# Substitutions in a minibinder against the phosphocarrier protein HPr

The target is the phosphocarrier protein HPr from Planctomycetota.

Target sequence: MSAAIQHCVVVVKNPEGLHMRPADKLVRTAASFQCQIELERAGQVADCRSILSLLTLAATQGSELILRAQGPDADQAVQAISHLFESQFDEPSAAPG

Starting binder sequence: SHRRKRLARKALRQYYRHDRANKKTDRYLKRLLKQYRKAKRALAARGSAKRKRRVKSLVRKIYATARVIRKQDATIEALEAKLNRLNA

Here is the predicted structure of the unmutated complex.
Amino acid sequence: MSAAIQHCVVVVKNPEGLHMRPADKLVRTAASFQCQIELERAGQVADCRSILSLLTLAATQGSELILRAQGPDADQAVQAISHLFESQFDEPSAAPG
Amino acid sequence: SHRRKRLARKALRQYYRHDRANKKTDRYLKRLLKQYRKAKRALAARGSAKRKRRVKSLVRKIYATARVIRKQDATIEALEAKLNRLNA
Repeated sequence: MSAAIQHCVVVVKNPEGLHMRPADKLVRTAASFQCQIELERAGQVADCRSILSLLTLAATQGSELILRAQGPDADQAVQAISHLFESQFDEPSAAPG
Repeated sequence: SHRRKRLARKALRQYYRHDRANKKTDRYLKRLLKQYRKAKRALAARGSAKRKRRVKSLVRKIYATARVIRKQDATIEALEAKLNRLNA
């Protein structure tokens, strides 16, 4: 049985976009899976294991990205990464204090 | 308690100091990324040793800056957690 290809659309909800903090969390999450994982913005493709590739997307708040995963754990990877986008990468919405 | 209030005020001052530094470093990283995208397009349009060296130099600066931001983020996250505990 060939490796599954999974995809969905995710939206950058973070006010500061896919900046260093969420991008690094995405890299760490992608590292826990075996499949190939990519994000695409306006035809530009980024490997989710490469912090440089992700930052180069320059995805701002409201950006729609195509998330693609290919491999044995592709479904789990898409679910985990989609959840990160939905939770805004667990960034606090307000400063402490 | 007076002790908890003093600790919270100290942690909050530290938080804002590191947050300011982090925002400055992030702005620098964004400038490097703009330069990197421009340099990559120039190299793709016409390859040269000079254009390769420029791209390599920017990549080194980007990764060095990313390391600084990772340290700043870790410090800020620890202070956020501490403030949440002190303000509970």

All structures and binding effects described here are computed predictions, and experiments might show otherwise.

## Tyrosine 63 to tryptophan, aspartate 73 to tryptophan

On the binder's second helix, Tyr63 rests against the target's Ile51 and Leu52, and Asp73 against its Arg21. After both become tryptophan, the binder is predicted to bind far more loosely than the starting design, which remains the incumbent, or best design so far. Trp73 still meets Arg21, but Trp63 loses Leu52, and binder Tyr16 loses a hydrogen bond to the target's Pro96 backbone. The larger ring may fit poorly at 63, although either substitution could be responsible.

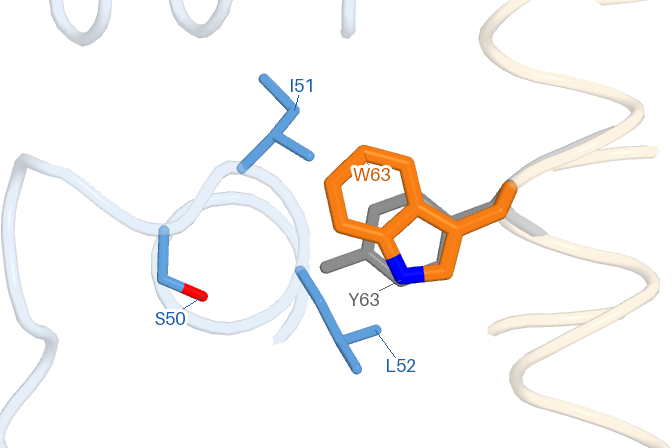
Tyrosine 63 (gray) to tryptophan (orange), with target Ser50, Ile51 and Leu52 (blue). Only one of the repeated predictions is pictured each time, with dashes for its possible hydrogen bonds; some don't hold up in repeat predictions, and the text doesn't count them.

## Arginine 70 to leucine

Arg70, on the second helix, touches target Met20 and forms a salt bridge with target Asp24. The leucine mutant's predicted affinity falls sharply. Leu70 reaches both residues but cannot pair with the carboxylate, suggesting that Asp24 needs a polar partner.

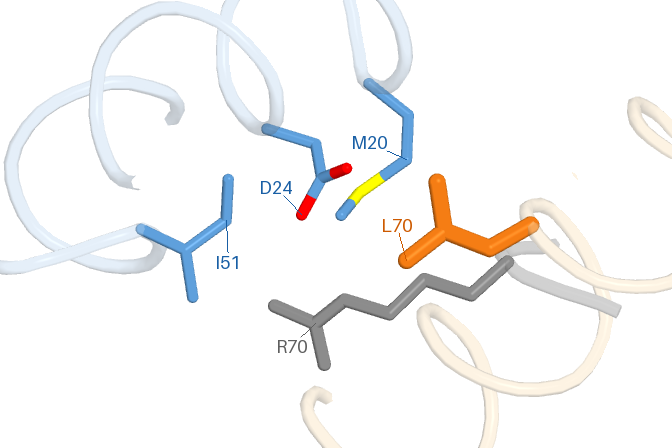
Arginine 70 to leucine, with target Met20, Asp24 and Ile51.

## Tyrosine 15 to tryptophan

Tyr15, on the first helix, lies against Pro96 in the target's C-terminal tail. What tryptophan produces here is tighter predicted binding, and this mutant becomes the incumbent. Trp15 covers target Ala95 as well as Pro96, and its broader ring probably outweighs the loss of binder Tyr16's hydrogen bond to the tail.

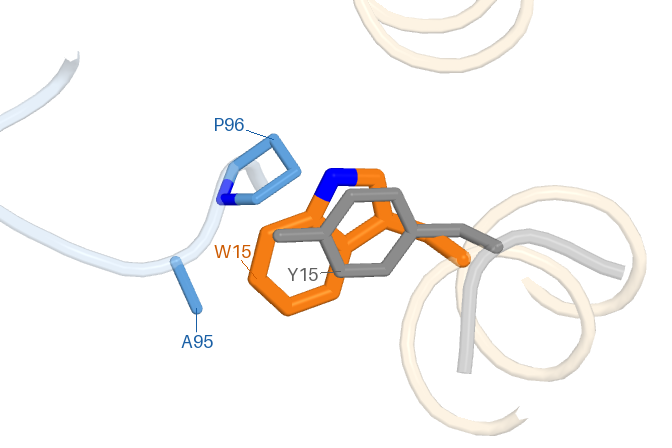
Tyrosine 15 to tryptophan, with target Ala95 and Pro96.

## Tyrosine 63 to isoleucine

Isoleucine replaces the ring lying on target Ile51 and Leu52 with a shorter, branched side chain. The substitution is expected to make this a far looser binder than the incumbent. No reliable bound structure emerges, so contacts cannot explain the result, but hydrophobicity alone seems insufficient at 63.

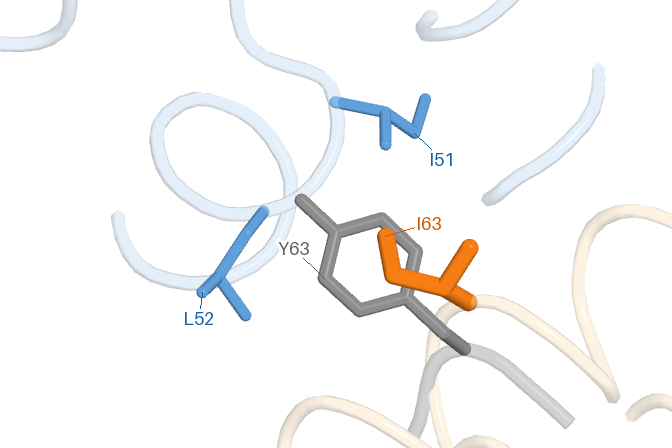
Tyrosine 63 to isoleucine, with target Ile51 and Leu52.

## Isoleucine 62 to threonine, leucine 83 to methionine

On the second helix, Ile62 contacts target Leu52 and Leu83 contacts target Pro96. With threonine and methionine in place, the binder is predicted to fall far short of the incumbent. Met83 keeps Pro96, but Thr62 only grazes Leu52. Binder Tyr36 also loses target Thr56, and binder Glu80 its salt bridge to target Arg21. These losses may add up, though neither substitution can be singled out.

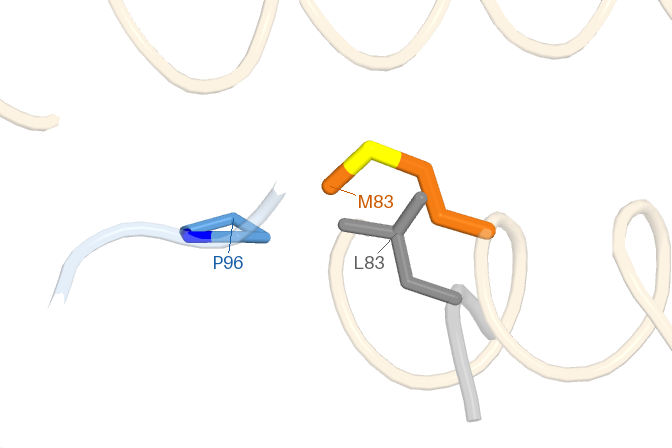
Leucine 83 to methionine, with target Pro96.

## Valine 59 to threonine, tyrosine 63 to alanine

Val59 and Tyr63, a helical turn apart, share target Leu52, and the tyrosine also reaches target Ile51. After both substitutions, the binder is expected to bind more loosely. Thr59 hardly reaches Leu52 and Ala63 makes no lasting contact, which probably leaves this hydrophobic patch poorly covered.

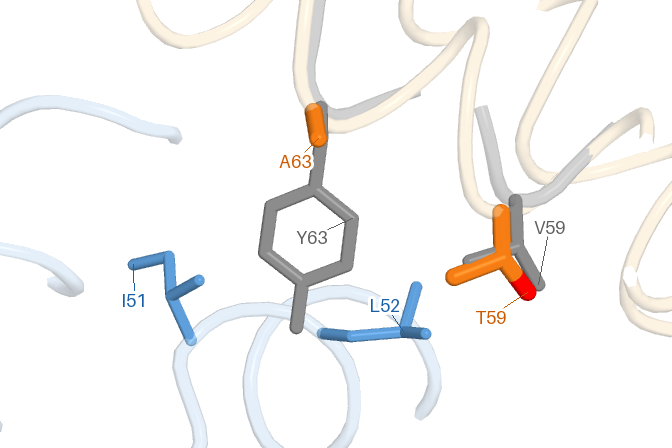
Valine 59 to threonine and tyrosine 63 to alanine, with target Ile51 and Leu52.

## Aspartate 73 to histidine, glutamate 77 to aspartate

Asp73 and Glu77 both meet target Arg21 from the second helix, with Glu77 forming a salt bridge. The double mutant's computed affinity increases, and both substitutions are carried forward. His73 touches target Met20 as well as Arg21, while the shorter Asp77 preserves the bridge. Binder Glu80 trades its own Arg21 bridge for contact with target Pro96. One acid may be enough for Arg21, freeing 73 to provide packing, but the two contributions are not separated.

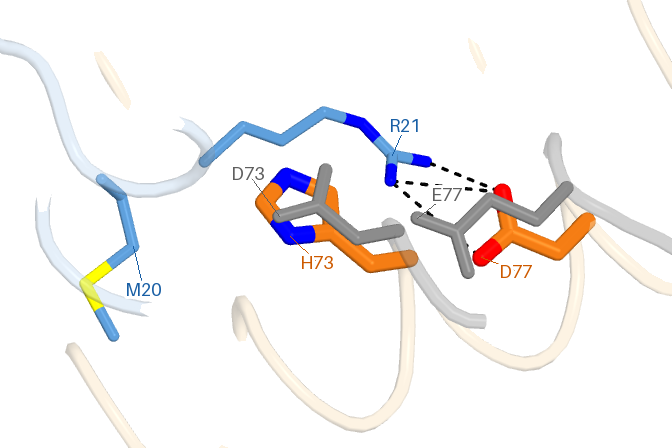
Aspartate 73 to histidine and glutamate 77 to aspartate, with target Met20 and Arg21.

## Tyrosine 36 to glycine, isoleucine 62 to serine

Tyr36, on the first helix, covers target Leu52 and Thr56, while Ile62 meets Leu52 from the second. What glycine and serine produce together is far weaker predicted binding. The complex cannot be modelled with confidence. Lost packing around Leu52 is a plausible cause, as is glycine's tendency to destabilize helices.

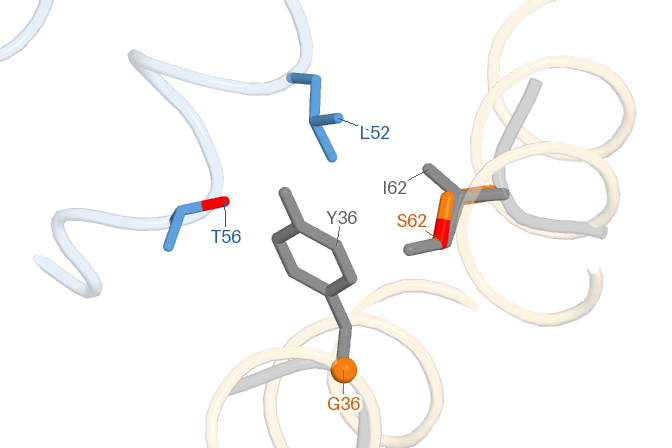
Tyrosine 36 to glycine and isoleucine 62 to serine, overlaid on the incumbent's pose, with target Leu52 and Thr56.

## Alanine 66 to isoleucine, glutamate 80 to alanine

On the second helix, Ala66 touches target Met20 and Glu80 touches target Pro96. The substitutions are predicted to make a tighter binder, and both enter the incumbent. Ile66 spans target Met20, Ile51 and Leu55, while Ala80 stays on Pro96. A branched side chain may fill space that alanine leaves empty at 66, and removing a charge beside the proline may also help.

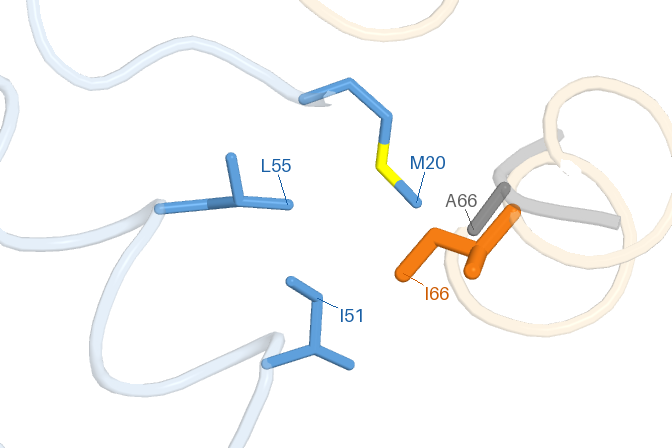
Alanine 66 to isoleucine, with target Met20, Ile51 and Leu55.

## Isoleucine 69 to alanine, leucine 83 to phenylalanine

Ile69, also on the second helix, rests on target Met20, and Leu83 on target Pro96. With alanine and phenylalanine in place, the binder roughly matches the incumbent in predicted affinity, and neither is kept. Ala69 nearly loses Met20, whereas Phe83 adds target Gly97. The effects may cancel, or both may be small.

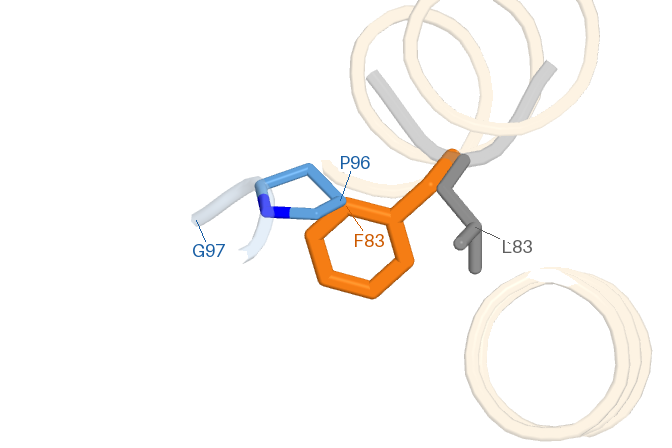
Leucine 83 to phenylalanine, with target Pro96 and Gly97.

## Histidine 73 to isoleucine, leucine 83 to tyrosine

In the incumbent, His73 contacts target Arg21 and Leu83 target Pro96. After these substitutions, the binder is expected to bind much as before, so the incumbent stands. Ile73 retains Arg21 and Tyr83 extends to target Gly97, suggesting that histidine is not essential and that reaching the terminal glycine adds little.

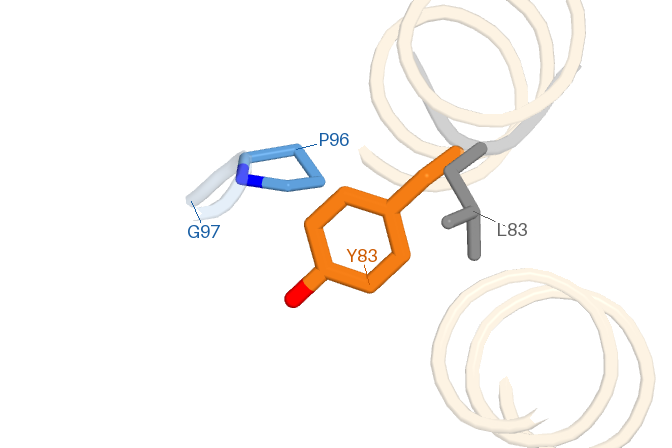
Leucine 83 to tyrosine, with target Pro96 and Gly97.

## Isoleucine 62 to threonine, arginine 70 to tyrosine

Ile62 sits against target Leu52, and Arg70 pairs with target Asp24. The mutant's predicted affinity is about maintained, and the incumbent stays. Tyr70 lies against target Met20 and hydrogen-bonds to Asp24, apparently supplying the polar partner that leucine cannot. Thr62 holds Leu52 this time, although binder Tyr63 loses target Ile51. The cost of threonine at 62 may therefore depend on the surrounding sequence.

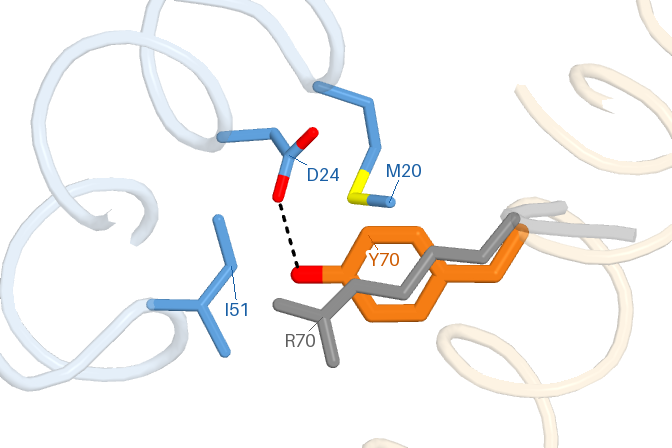
Arginine 70 to tyrosine, with target Met20, Asp24 and Ile51.

## Isoleucine 66 to valine

Valine removes one carbon from the side chain spanning target Met20, Ile51 and Leu55. What this produces is essentially unaltered predicted binding, and isoleucine is retained. Val66 touches only Met20, so the contacts with Ile51 and Leu55 probably do not explain the earlier gain.

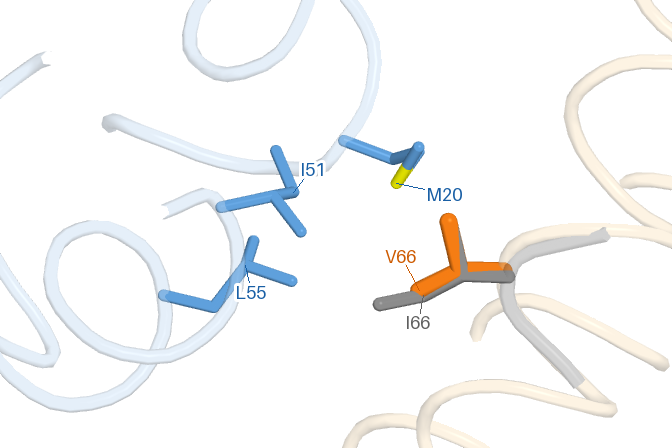
Isoleucine 66 to valine, with target Met20, Ile51 and Leu55.

## Tyrosine 63 to phenylalanine, isoleucine 76 to leucine

Tyr63 covers target Ile51 and Leu52, while Ile76, farther along the helix, just brushes target Arg21. The substitutions are predicted to leave binding neither tighter nor looser, and are not adopted. Both new residues reproduce the old contacts, implying that the six-membered ring at 63 matters more than its hydroxyl.

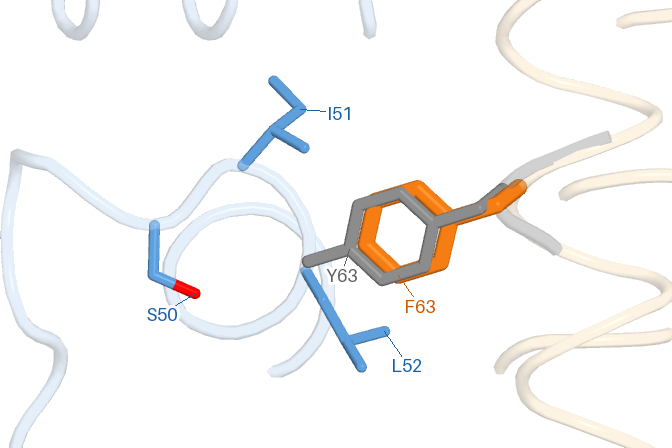
Tyrosine 63 to phenylalanine, with target Ser50, Ile51 and Leu52.

## Histidine 73 to phenylalanine, leucine 83 to valine

His73 lies along target Arg21, and Leu83 against target Pro96. With phenylalanine and valine in place, the binder is computed to be about level with the incumbent, which remains. Phe73 adds target Met20 and Val83 keeps Pro96. Binder Asn84 gains a hydrogen bond to the target's Gly97 backbone, while binder Tyr36 loses target Thr56, perhaps an even trade.

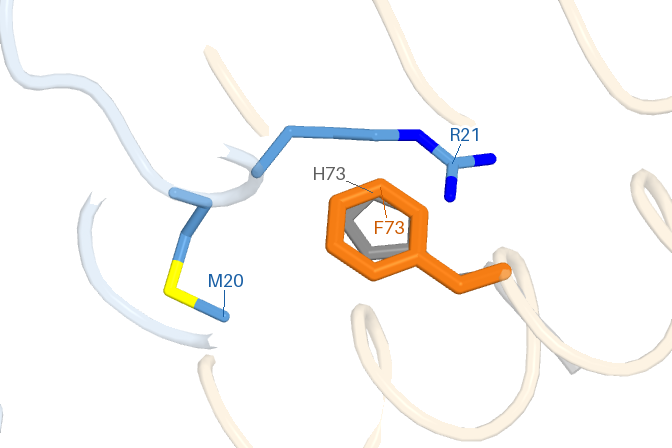
Histidine 73 to phenylalanine in the double mutant, with target Met20 and Arg21.

## Histidine 73 to phenylalanine

Here only the histidine beside target Arg21 changes. After this substitution, the binder is expected to bind about as before, and histidine stays. Phe73 again touches target Met20 and Arg21, so extra contact with the methionine from this position seems to offer little.

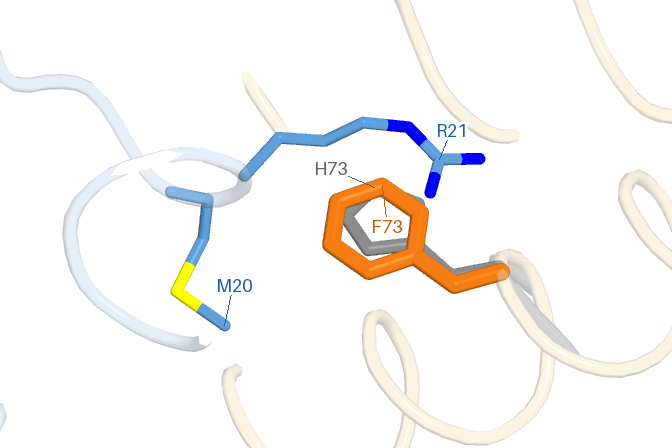
Histidine 73 to phenylalanine alone, with target Met20 and Arg21.

## Leucine 33 to methionine, isoleucine 69 to phenylalanine

Leu33, on the first helix, contacts target Leu55, and Ile69 contacts target Met20. The substitutions are predicted to make a looser binder than the incumbent. Met33 adds target Leu52 and Thr56, and Phe69 adds target Arg21, but binder Asp77 loses its salt bridge. Binder Asp26 gains a hydrogen bond to target His19 while approaching the like-charged target Glu16. Poorer electrostatics may outweigh the added packing.

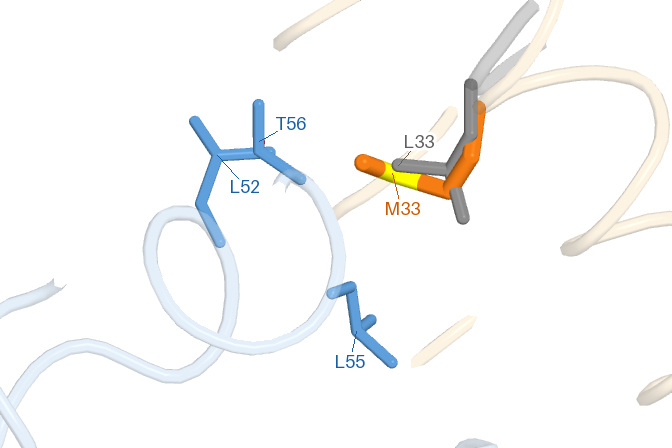
Leucine 33 to methionine, with target Leu52, Leu55 and Thr56.

## The final design and what HPr favors

The best design of the series carries tyrosine 15 to tryptophan, alanine 66 to isoleucine, aspartate 73 to histidine, glutamate 77 to aspartate and glutamate 80 to alanine. It is predicted to bind far better than the starting design, through a confidently modelled interface.

Final binder sequence: SHRRKRLARKALRQWYRHDRANKKTDRYLKRLLKQYRKAKRALAARGSAKRKRRVKSLVRKIYATIRVIRKQHATIDALAAKLNRLNA

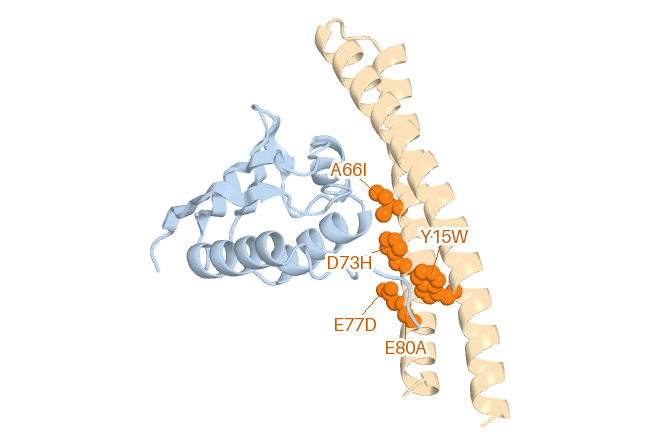
The final complex, with the target pale blue, the binder pale orange and the substituted side chains as orange spheres.

The predictions favor hydrophobic cover for the target's helical residues Met20, Ile51, Leu52 and Leu55, supplied by binder Leu29, Leu33, Tyr36, Val59, Ile62 and Ile69, with tyrosine or phenylalanine at 63 and isoleucine or valine at 66. Beside this patch, they favor a hydrogen-bond donor at 70, arginine or tyrosine, for target Asp24, and an acid at 77 for target Arg21. Tryptophan at 15 suits the target's tail, while binder positions 73 and 83 accept several aromatic or aliphatic side chains.

The predictions argue against tryptophan or aliphatic residues at 63, leucine at 70, stripping several side chains from around target Leu52, and added bulk that comes at the expense of the salt bridge to target Arg21.